The target is Actin-binding Rho-activating protein from Euteleostomi, possibly a single domain of it. Its binding site combines a helical surface with neighbouring loops, and the binder is an 80-residue miniprotein. All structures and binding effects described here are computed, not measured.

Target sequence: MNAHSHVEKEVEELCLIIRSTGQKGEDGHVSVTFGQLFETYVTISNKVVGILLRARKHGLVRFEGEMLWQGKDDDVVITLLE

Starting binder: NERIAEQIRILERQVRQFVEVFGEEEQFRSEAREILRFWRSFVRVIEDNPGEDEEIIERNMRQFANVLREYREDAIEELQ

Structure prediction before any mutation:
């Protein structure tokens, strides 16, 4: 019986979305703001903050802060670490 | 506002329950700390902005509630 965690798929999907919608910086990493990502996720999932927290824990993205508040934190940069 | 204050009390109770049930387990200690830090920062934003739009507060409370629900569901699944 093969059971895959949907958590892993959600994190993988997040990274693909960041790569496809973000901007590549001079350091080679693709970045997007939290506000842009939140708007993209309006039609995808209501769990984007939770997905971002797990992605950071796995070392796949970086962003500052202990939480993400939609509005106040819209300018927080989410960087894909590949 | 009385409705928002009640929602805050409900979420705080849920955070406390998560930390009490799972925070003693080594495998969930990191997650329990993350949730507590998130909640403390969340409450601080509300306290520091007493004139904030209720719709904005409720939107972000729903985001936190989703985060907490997911952490709780993941923890329950790992114990099974």
């Amino acid at each position: 019986m093969n059971a895959h965690s949907h958590v892993e798929k959600e994190v993988e999907e997040l990274c693909l979305i960041i790569r496809s919608t973000g901007q590549k910086g001079e350091d080679g990493h693709v970045s997007v703001t939290f506000g842009q990502l939140f708007e993209t996720y309006v039609t995808i999932s209501n769990k984007v903050v939770g997905i971002l927290l797990r992605a950071r824990k796995h070392g796949l993205v970086r962003f500052e802060g202990e939480m993400l508040w939609q509005g106040k934190d819209d300018d927080v940069v989410i960087t894909l670490l590949e | 506002n009385e409705r928002i204050a009640e929602q805050i009390r409900i979420l705080e109770r849920q955070v406390r329950q998560f930390v009490e049930v799972f925070g003693e387990e080594e495998q969930f200690r990191s997650e329990a700390r993350e949730i507590l830090r998130f909640w403390r920062s969340f409450v601080r934003v509300i306290e520091d902005n007493p004139g904030e739009d209720e719709e904005i507060i409720e939107r972000n409370m729903r985001q936190f509630a989703n985060v907490l629900r997911e952490y709780r569901e993941d923890a329950i699944e790992e114990l099974q």

The binder's second and third helices meet a nonpolar patch formed by the target's Val49, Leu53, Met67 and Trp69, bordered by its charged Arg54, Lys57 and Glu66. Each variant is built on and compared with the working design, the best so far, beginning with the starting binder. Replacements are always in the binder.

Q: What comes of changing serine 30 to tryptophan, glutamate 34 to tyrosine, serine 41 to histidine and isoleucine 57 to tryptophan?

A: The variant is a much poorer predicted binder, with no reliable placement on the target. Ser30 has no steady contact to lose, but Glu34 originally pairs with target Lys57, Ser41 hydrogen-bonds to target Glu66, and Ile57 touches target Trp69. Four larger side chains may crowd the interface, though none can be singled out.

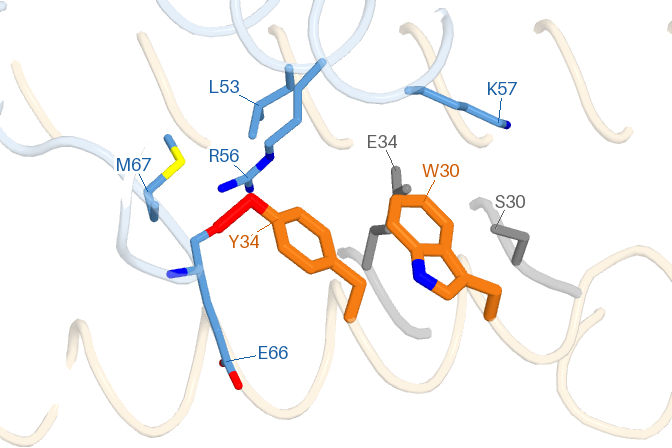
Glutamate 34 to tyrosine and serine 30 to tryptophan near target Leu53, Lys57 and Glu66, with old side chains gray, new ones orange and target residues blue. Dashes in these pictures mark polar contacts in a single prediction; the description keeps to bonds found in a majority of the models.

Q: What about valine 45 to aspartate, asparagine 60 to leucine, glutamine 63 to tyrosine and asparagine 66 to glutamine?

A: This too is a far poorer predicted binder, and its position is uncertain. Aspartate puts a charge where Val45 rests on target Met67, Trp69 and Lys72, while leucine cannot make Asn60's hydrogen bond to the target's Gln70 backbone. Either could matter, as could disturbing Gln63 against target Val49 or Asn66 against target Asn46.

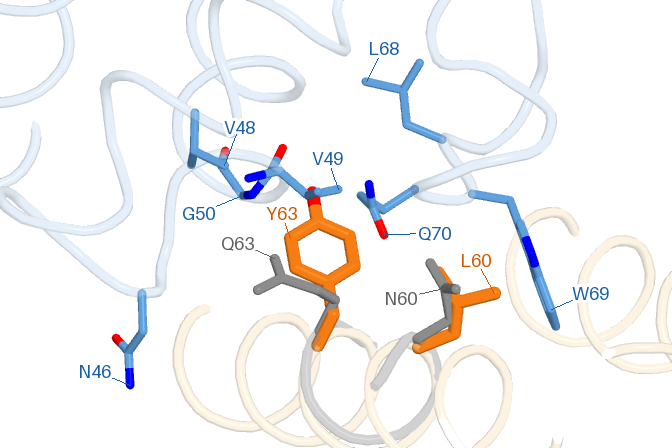
Glutamine 63 to tyrosine and asparagine 60 to leucine, overlaid on the earlier pose, near target Asn46, Val49, Trp69 and Gln70.

Q: How does phenylalanine 38 to tryptophan fare?

A: It makes a much poorer predicted binder. The new ring touches the same target residues, Val49, Leu53 and Met67, but the binder's Glu34 loses its salt bridge and its Val45 leaves target Met67. The extra bulk may disturb the fit nearby.

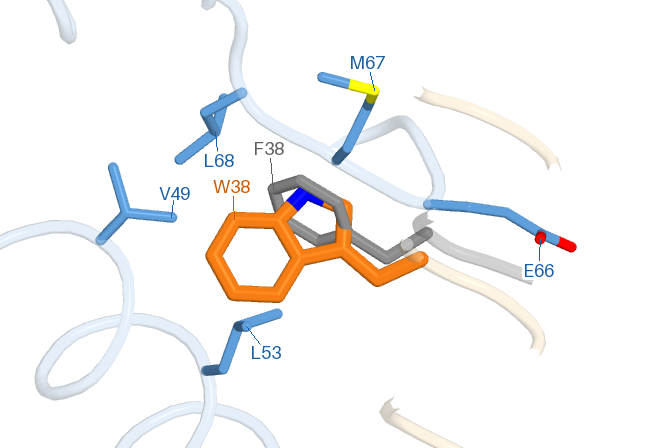
Phenylalanine 38 to tryptophan beside target Val49, Leu53 and Met67.

Q: And glutamate 34 to tryptophan?

A: The result is a far poorer predicted binder. A salt bridge to target Lys57 gives way to packing against target Leu53, and the binder's Ser41 loses its hydrogen bond to target Glu66. A large aromatic ring seems ill suited to this charged edge.

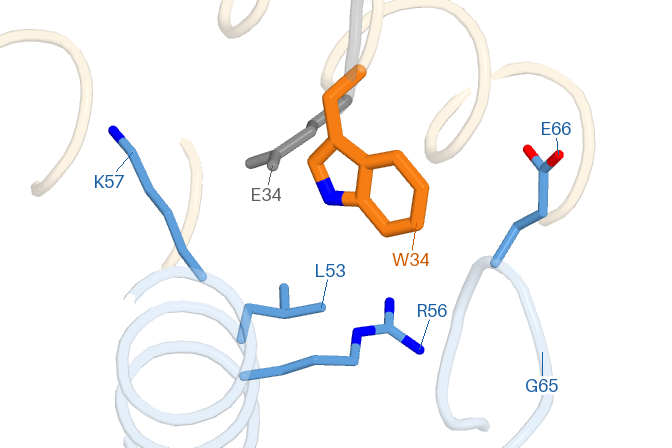
Glutamate 34 to tryptophan near target Leu53, Lys57 and Glu66.

Q: What if glutamate 34 to tryptophan comes with asparagine 60 to threonine?

A: Again the variant is a much poorer predicted binder, now without a dependable pose. Trp34 is already costly alone. The shorter threonine may also fail to reach the target's Gln70 backbone, which Asn60 hydrogen-bonds while lying against target Trp69.

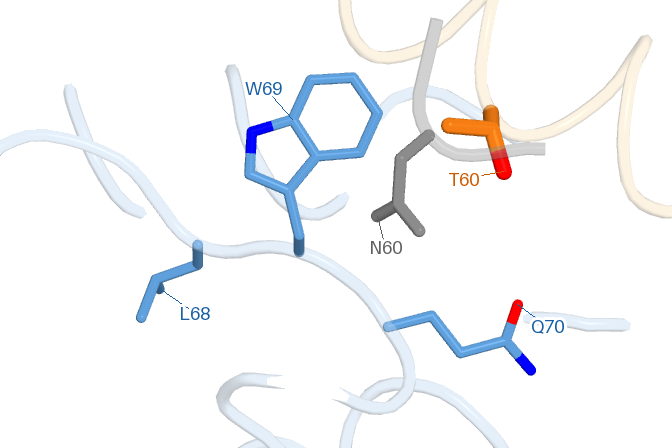
Asparagine 60 to threonine beside target Leu68, Trp69 and Gln70.

Q: What follows from arginine 37 to asparagine with glutamine 63 to tryptophan?

A: Together they give a far poorer predicted binder. Asn37 loses arginine's contact with target Glu66, while Trp63 still touches target Phe38 and Val49. The binder shifts, perhaps to accommodate the ring. Its Arg44 gains a salt bridge to target Glu66, but both bridges to target Lys57 disappear.

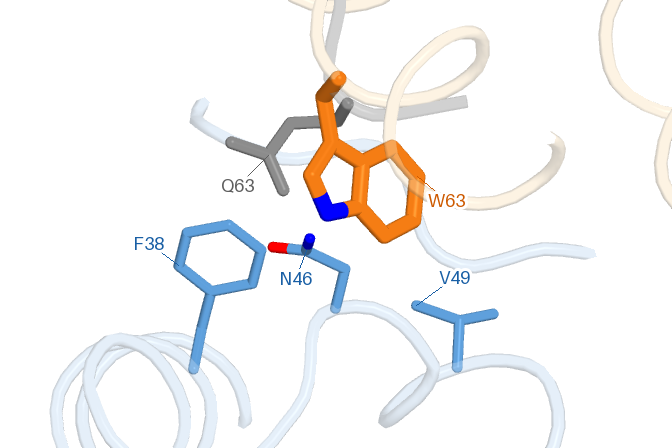
Glutamine 63 to tryptophan near target Phe38, Asn46 and Val49, with the old binder overlaid on the new pose.

Q: What happens with isoleucine 57 to serine and valine 67 to serine?

A: A much poorer predicted binder results, with no clear docking position. Ile57 originally covers part of target Trp69, and Val67 meets target Val49 and Leu53. Small polar serines probably cover these oily surfaces badly.

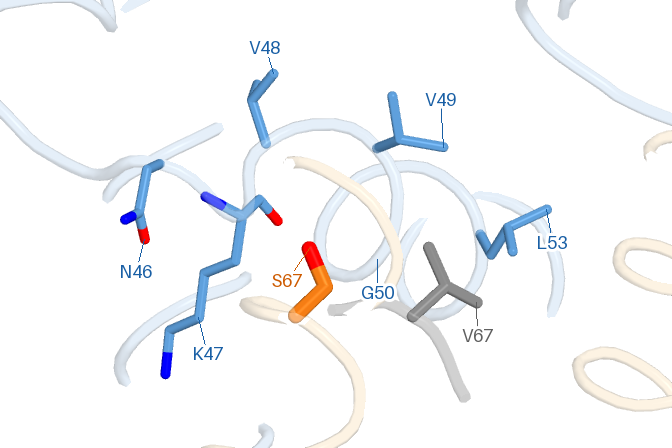
Valine 67 to serine near target Val49, Gly50 and Leu53.

Q: How about phenylalanine 38 to asparagine?

A: This is a far poorer predicted binder. Asn38 keeps target Met67 but loses Val49 and Leu53, and the binder's Ser41 and Phe42 also come away from Met67. Taken with the tryptophan result, this suggests the position needs a nonpolar side chain of moderate size.

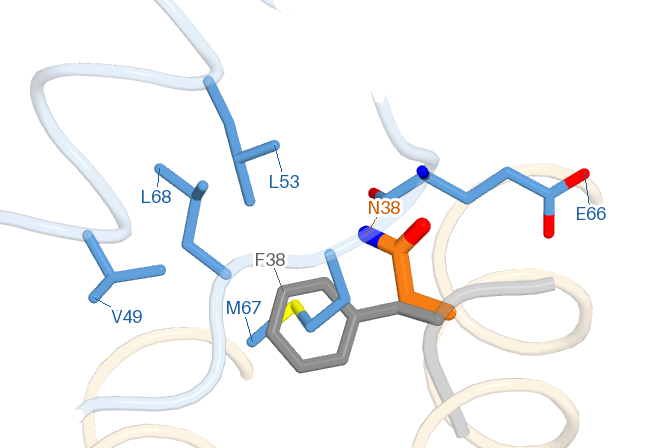
Phenylalanine 38 to asparagine beside target Val49, Leu53 and Met67.

Q: What do leucine 36 to glutamate and glutamate 70 to aspartate do?

A: They yield a poorer predicted binder. Asp70 keeps the salt bridge to target Arg54, touches target Lys47 and no longer sits close to the like-charged target Glu10, though the binder's Glu34 loses its bridge. Neither residue at position 36 steadily touches the target. The contacts leave the decline unclear; a charge there might unsettle the binder's own fold.

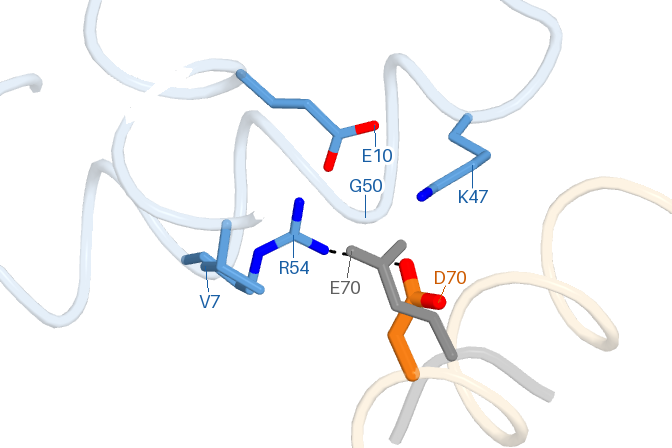
Glutamate 70 to aspartate among target Glu10, Lys47 and Arg54.

Q: What about isoleucine 57 to valine with asparagine 60 to aspartate?

A: The pair makes a much poorer predicted binder that cannot be placed with confidence. Both original residues touch target Trp69. Valine offers it less surface, and aspartate lacks the amide that can donate a hydrogen bond to the target's Gln70 backbone, so either may contribute.

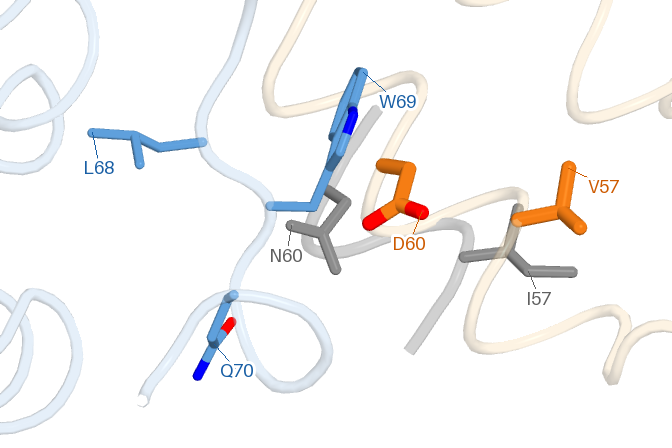
Asparagine 60 to aspartate and isoleucine 57 to valine beside target Trp69 and Gln70.

Q: How do arginine 37 to tyrosine, isoleucine 56 to glutamate, valine 67 to alanine and glutamate 70 to arginine work out?

A: This variant is a far poorer predicted binder, with no trustworthy pose. It removes the arginine beside target Glu66, puts a charge where Ile56 meets target Trp69, and trims the side chain covering target Val49 and Leu53. Arg70 may also repel target Arg54, the former salt-bridge partner.

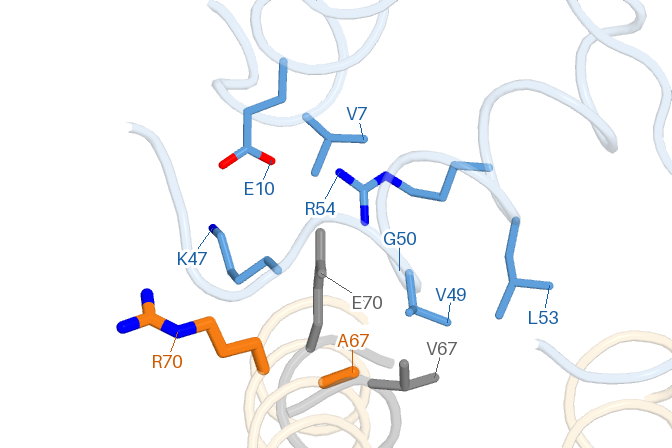
Glutamate 70 to arginine and valine 67 to alanine, overlaid on the earlier pose, near target Val49, Leu53 and Arg54.

Q: And phenylalanine 42 to tryptophan, arginine 59 to serine, asparagine 60 to histidine and glutamate 70 to tryptophan?

A: The outcome is a much poorer predicted binder whose placement is unresolved. Phe42 originally nestles against target Met67 and Trp69, where a bigger ring may not fit. The other replacements alter both residues that hydrogen-bond to target Gln70 and remove the acid facing target Arg54.

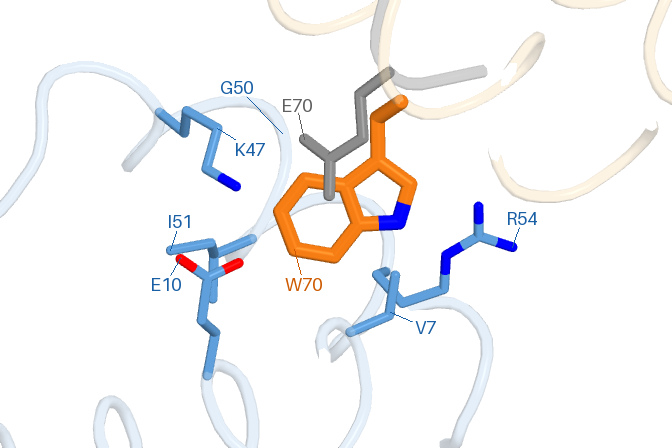
Glutamate 70 to tryptophan near target Glu10, Lys47 and Arg54.

Q: What does isoleucine 56 to valine do?

A: The variant is a better predicted binder and becomes the working design. Valine touches target Trp69 just as isoleucine does, so the contacts do not explain the gain. One fewer carbon may let the surfaces settle together more easily.

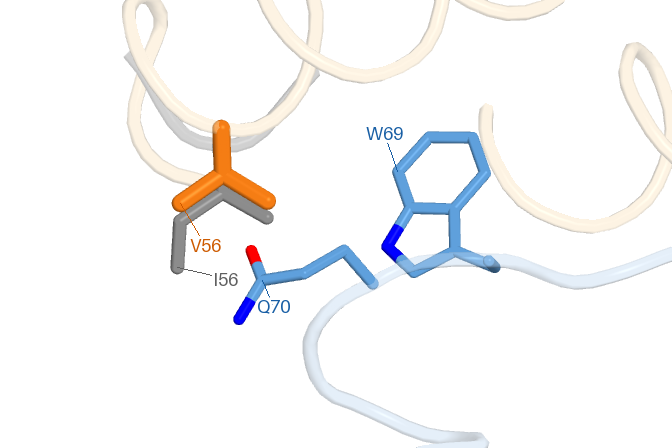
Isoleucine 56 to valine beside target Trp69 and Gln70.

Q: What comes of phenylalanine 38 to methionine with arginine 62 to valine?

A: These give a better predicted binder, and both are carried forward. Met38 keeps target Leu53 and Met67 but loses Val49, while Val62 reaches target Asn46, where arginine has no steady contact. Elsewhere, the binder's Arg37 gains a salt bridge to target Glu66, its Gln63 bonds to the target's Val48 backbone, and its Phe64 meets target Met67. Its Glu31 and Ser41 lose contacts. Flexible, nonpolar methionine may permit this rearrangement, but the credit cannot be divided.

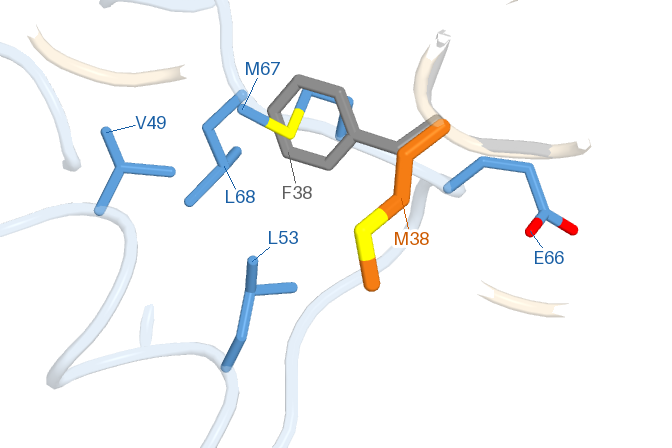
Phenylalanine 38 to methionine beside target Val49, Leu53 and Met67.

Q: What happens with glutamate 12 to arginine, isoleucine 46 to valine, arginine 59 to asparagine and glutamate 70 to aspartate?

A: The set produces a better predicted binder, and all four join the working design. Position 12 stays clear of the target, and Val46 gives up contact with target Trp69. Asn59 still touches target Phe38 and hydrogen-bonds to target Gln70. Asp70 retains the bridge to target Arg54 and loses one to target Lys47, but avoids target Glu10, possibly easing repulsion.

The binder's Ser41 now hydrogen-bonds to target Trp69, its Val56 moves from Trp69 to Gln70, its Met38 leaves target Leu53, and its Glu34 loses the bridge to target Lys57. Asp70 also appears in an earlier, poorer variant, so its own value is uncertain.

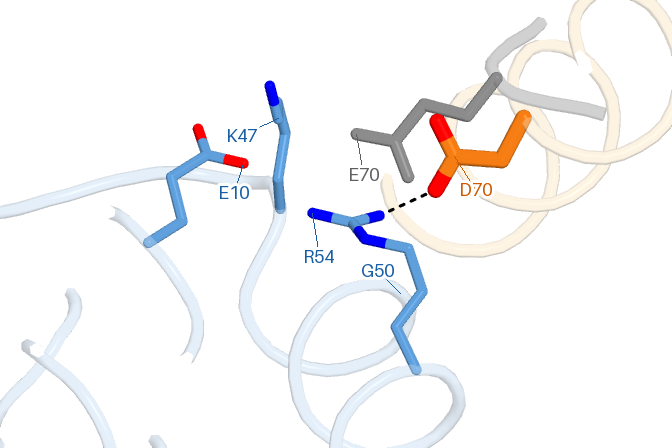
Glutamate 70 to aspartate near target Glu10, Lys47 and Arg54.

Q: How does glutamate 34 to arginine fare?

A: It is about as good a predicted binder as the working design, and is not kept. Glu34 by now only grazes target Glu66, whereas Arg34 forms a salt bridge with it. That may add little because the binder's Arg37 already pairs with the same acid.

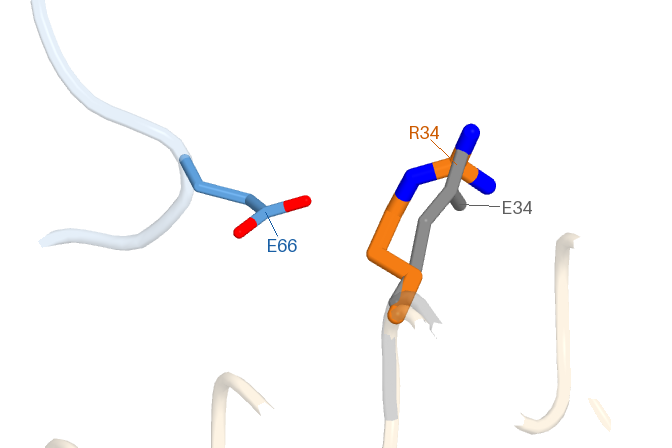
Glutamate 34 to arginine beside target Glu66.

Q: What about arginine 37 to histidine with valine 67 to tyrosine?

A: This is a much poorer predicted binder. His37 loses the salt bridge and only brushes target Glu66. Tyr67 leaves valine's partners, target Val49, Leu53 and Met67, for Lys47, Gly50 and Arg54, suggesting it is too large for the patch. The binder shifts, gaining salt bridges through its Glu31 and Glu34 but losing its Met38 contact with target Met67 and its Ser41 contacts with target Trp69.

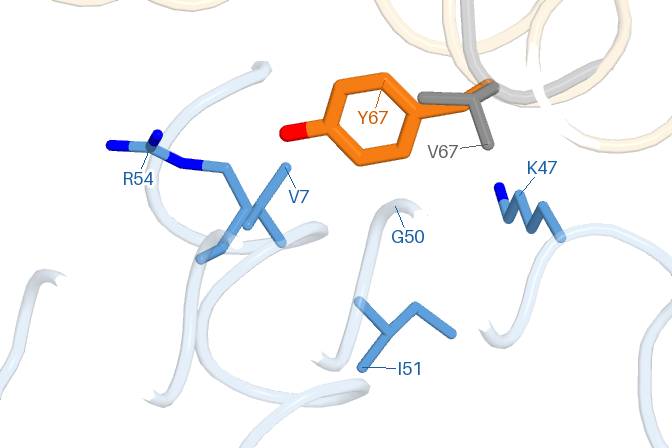
Valine 67 to tyrosine near target Lys47, Gly50 and Arg54, with the old binder overlaid on the new pose.

The best design overall carries Arg12, Met38, Val46, Val56, Asn59, Val62 and Asp70. It is a far better predicted binder than the start, with a confidently modelled interface.

Final binder: NERIAEQIRILRRQVRQFVEVFGEEEQFRSEAREILRMWRSFVRVVEDNPGEDEEVIENNMVQFANVLRDYREDAIEELQ

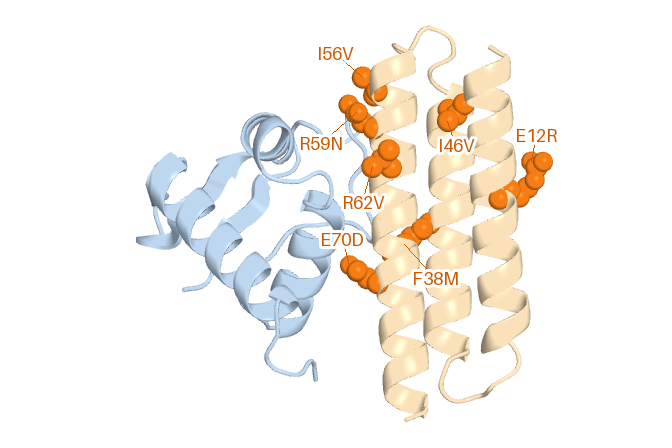
The final complex, with the target pale blue, the binder pale orange and side chains that differ from the start as orange spheres.

The predictions favor a nonpolar centre of moderate bulk: binder Met38, Phe42, Val45, Phe64 and Val67 covering target Val49, Leu53, Met67 and Trp69, with compact valines at binder positions 56 and 62. Around it they favor hydrogen bonds, from binder Ser41 to target Trp69, binder Asn59 and Asn60 to target Gln70, and binder Gln63 and Asn66 to the target's backbone around Asn46. At the edges, they favor binder Arg37 opposite target Glu66 and an acid at binder position 70 opposite target Arg54.

The clearest things to avoid are tryptophan at binder position 34 or 38 and asparagine at 38. Variants replacing the binder's Arg37, Ile57, Asn60, Gln63 or Val67 are also all much poorer predicted binders, though each carries other replacements, so the case for preserving those residues is less direct.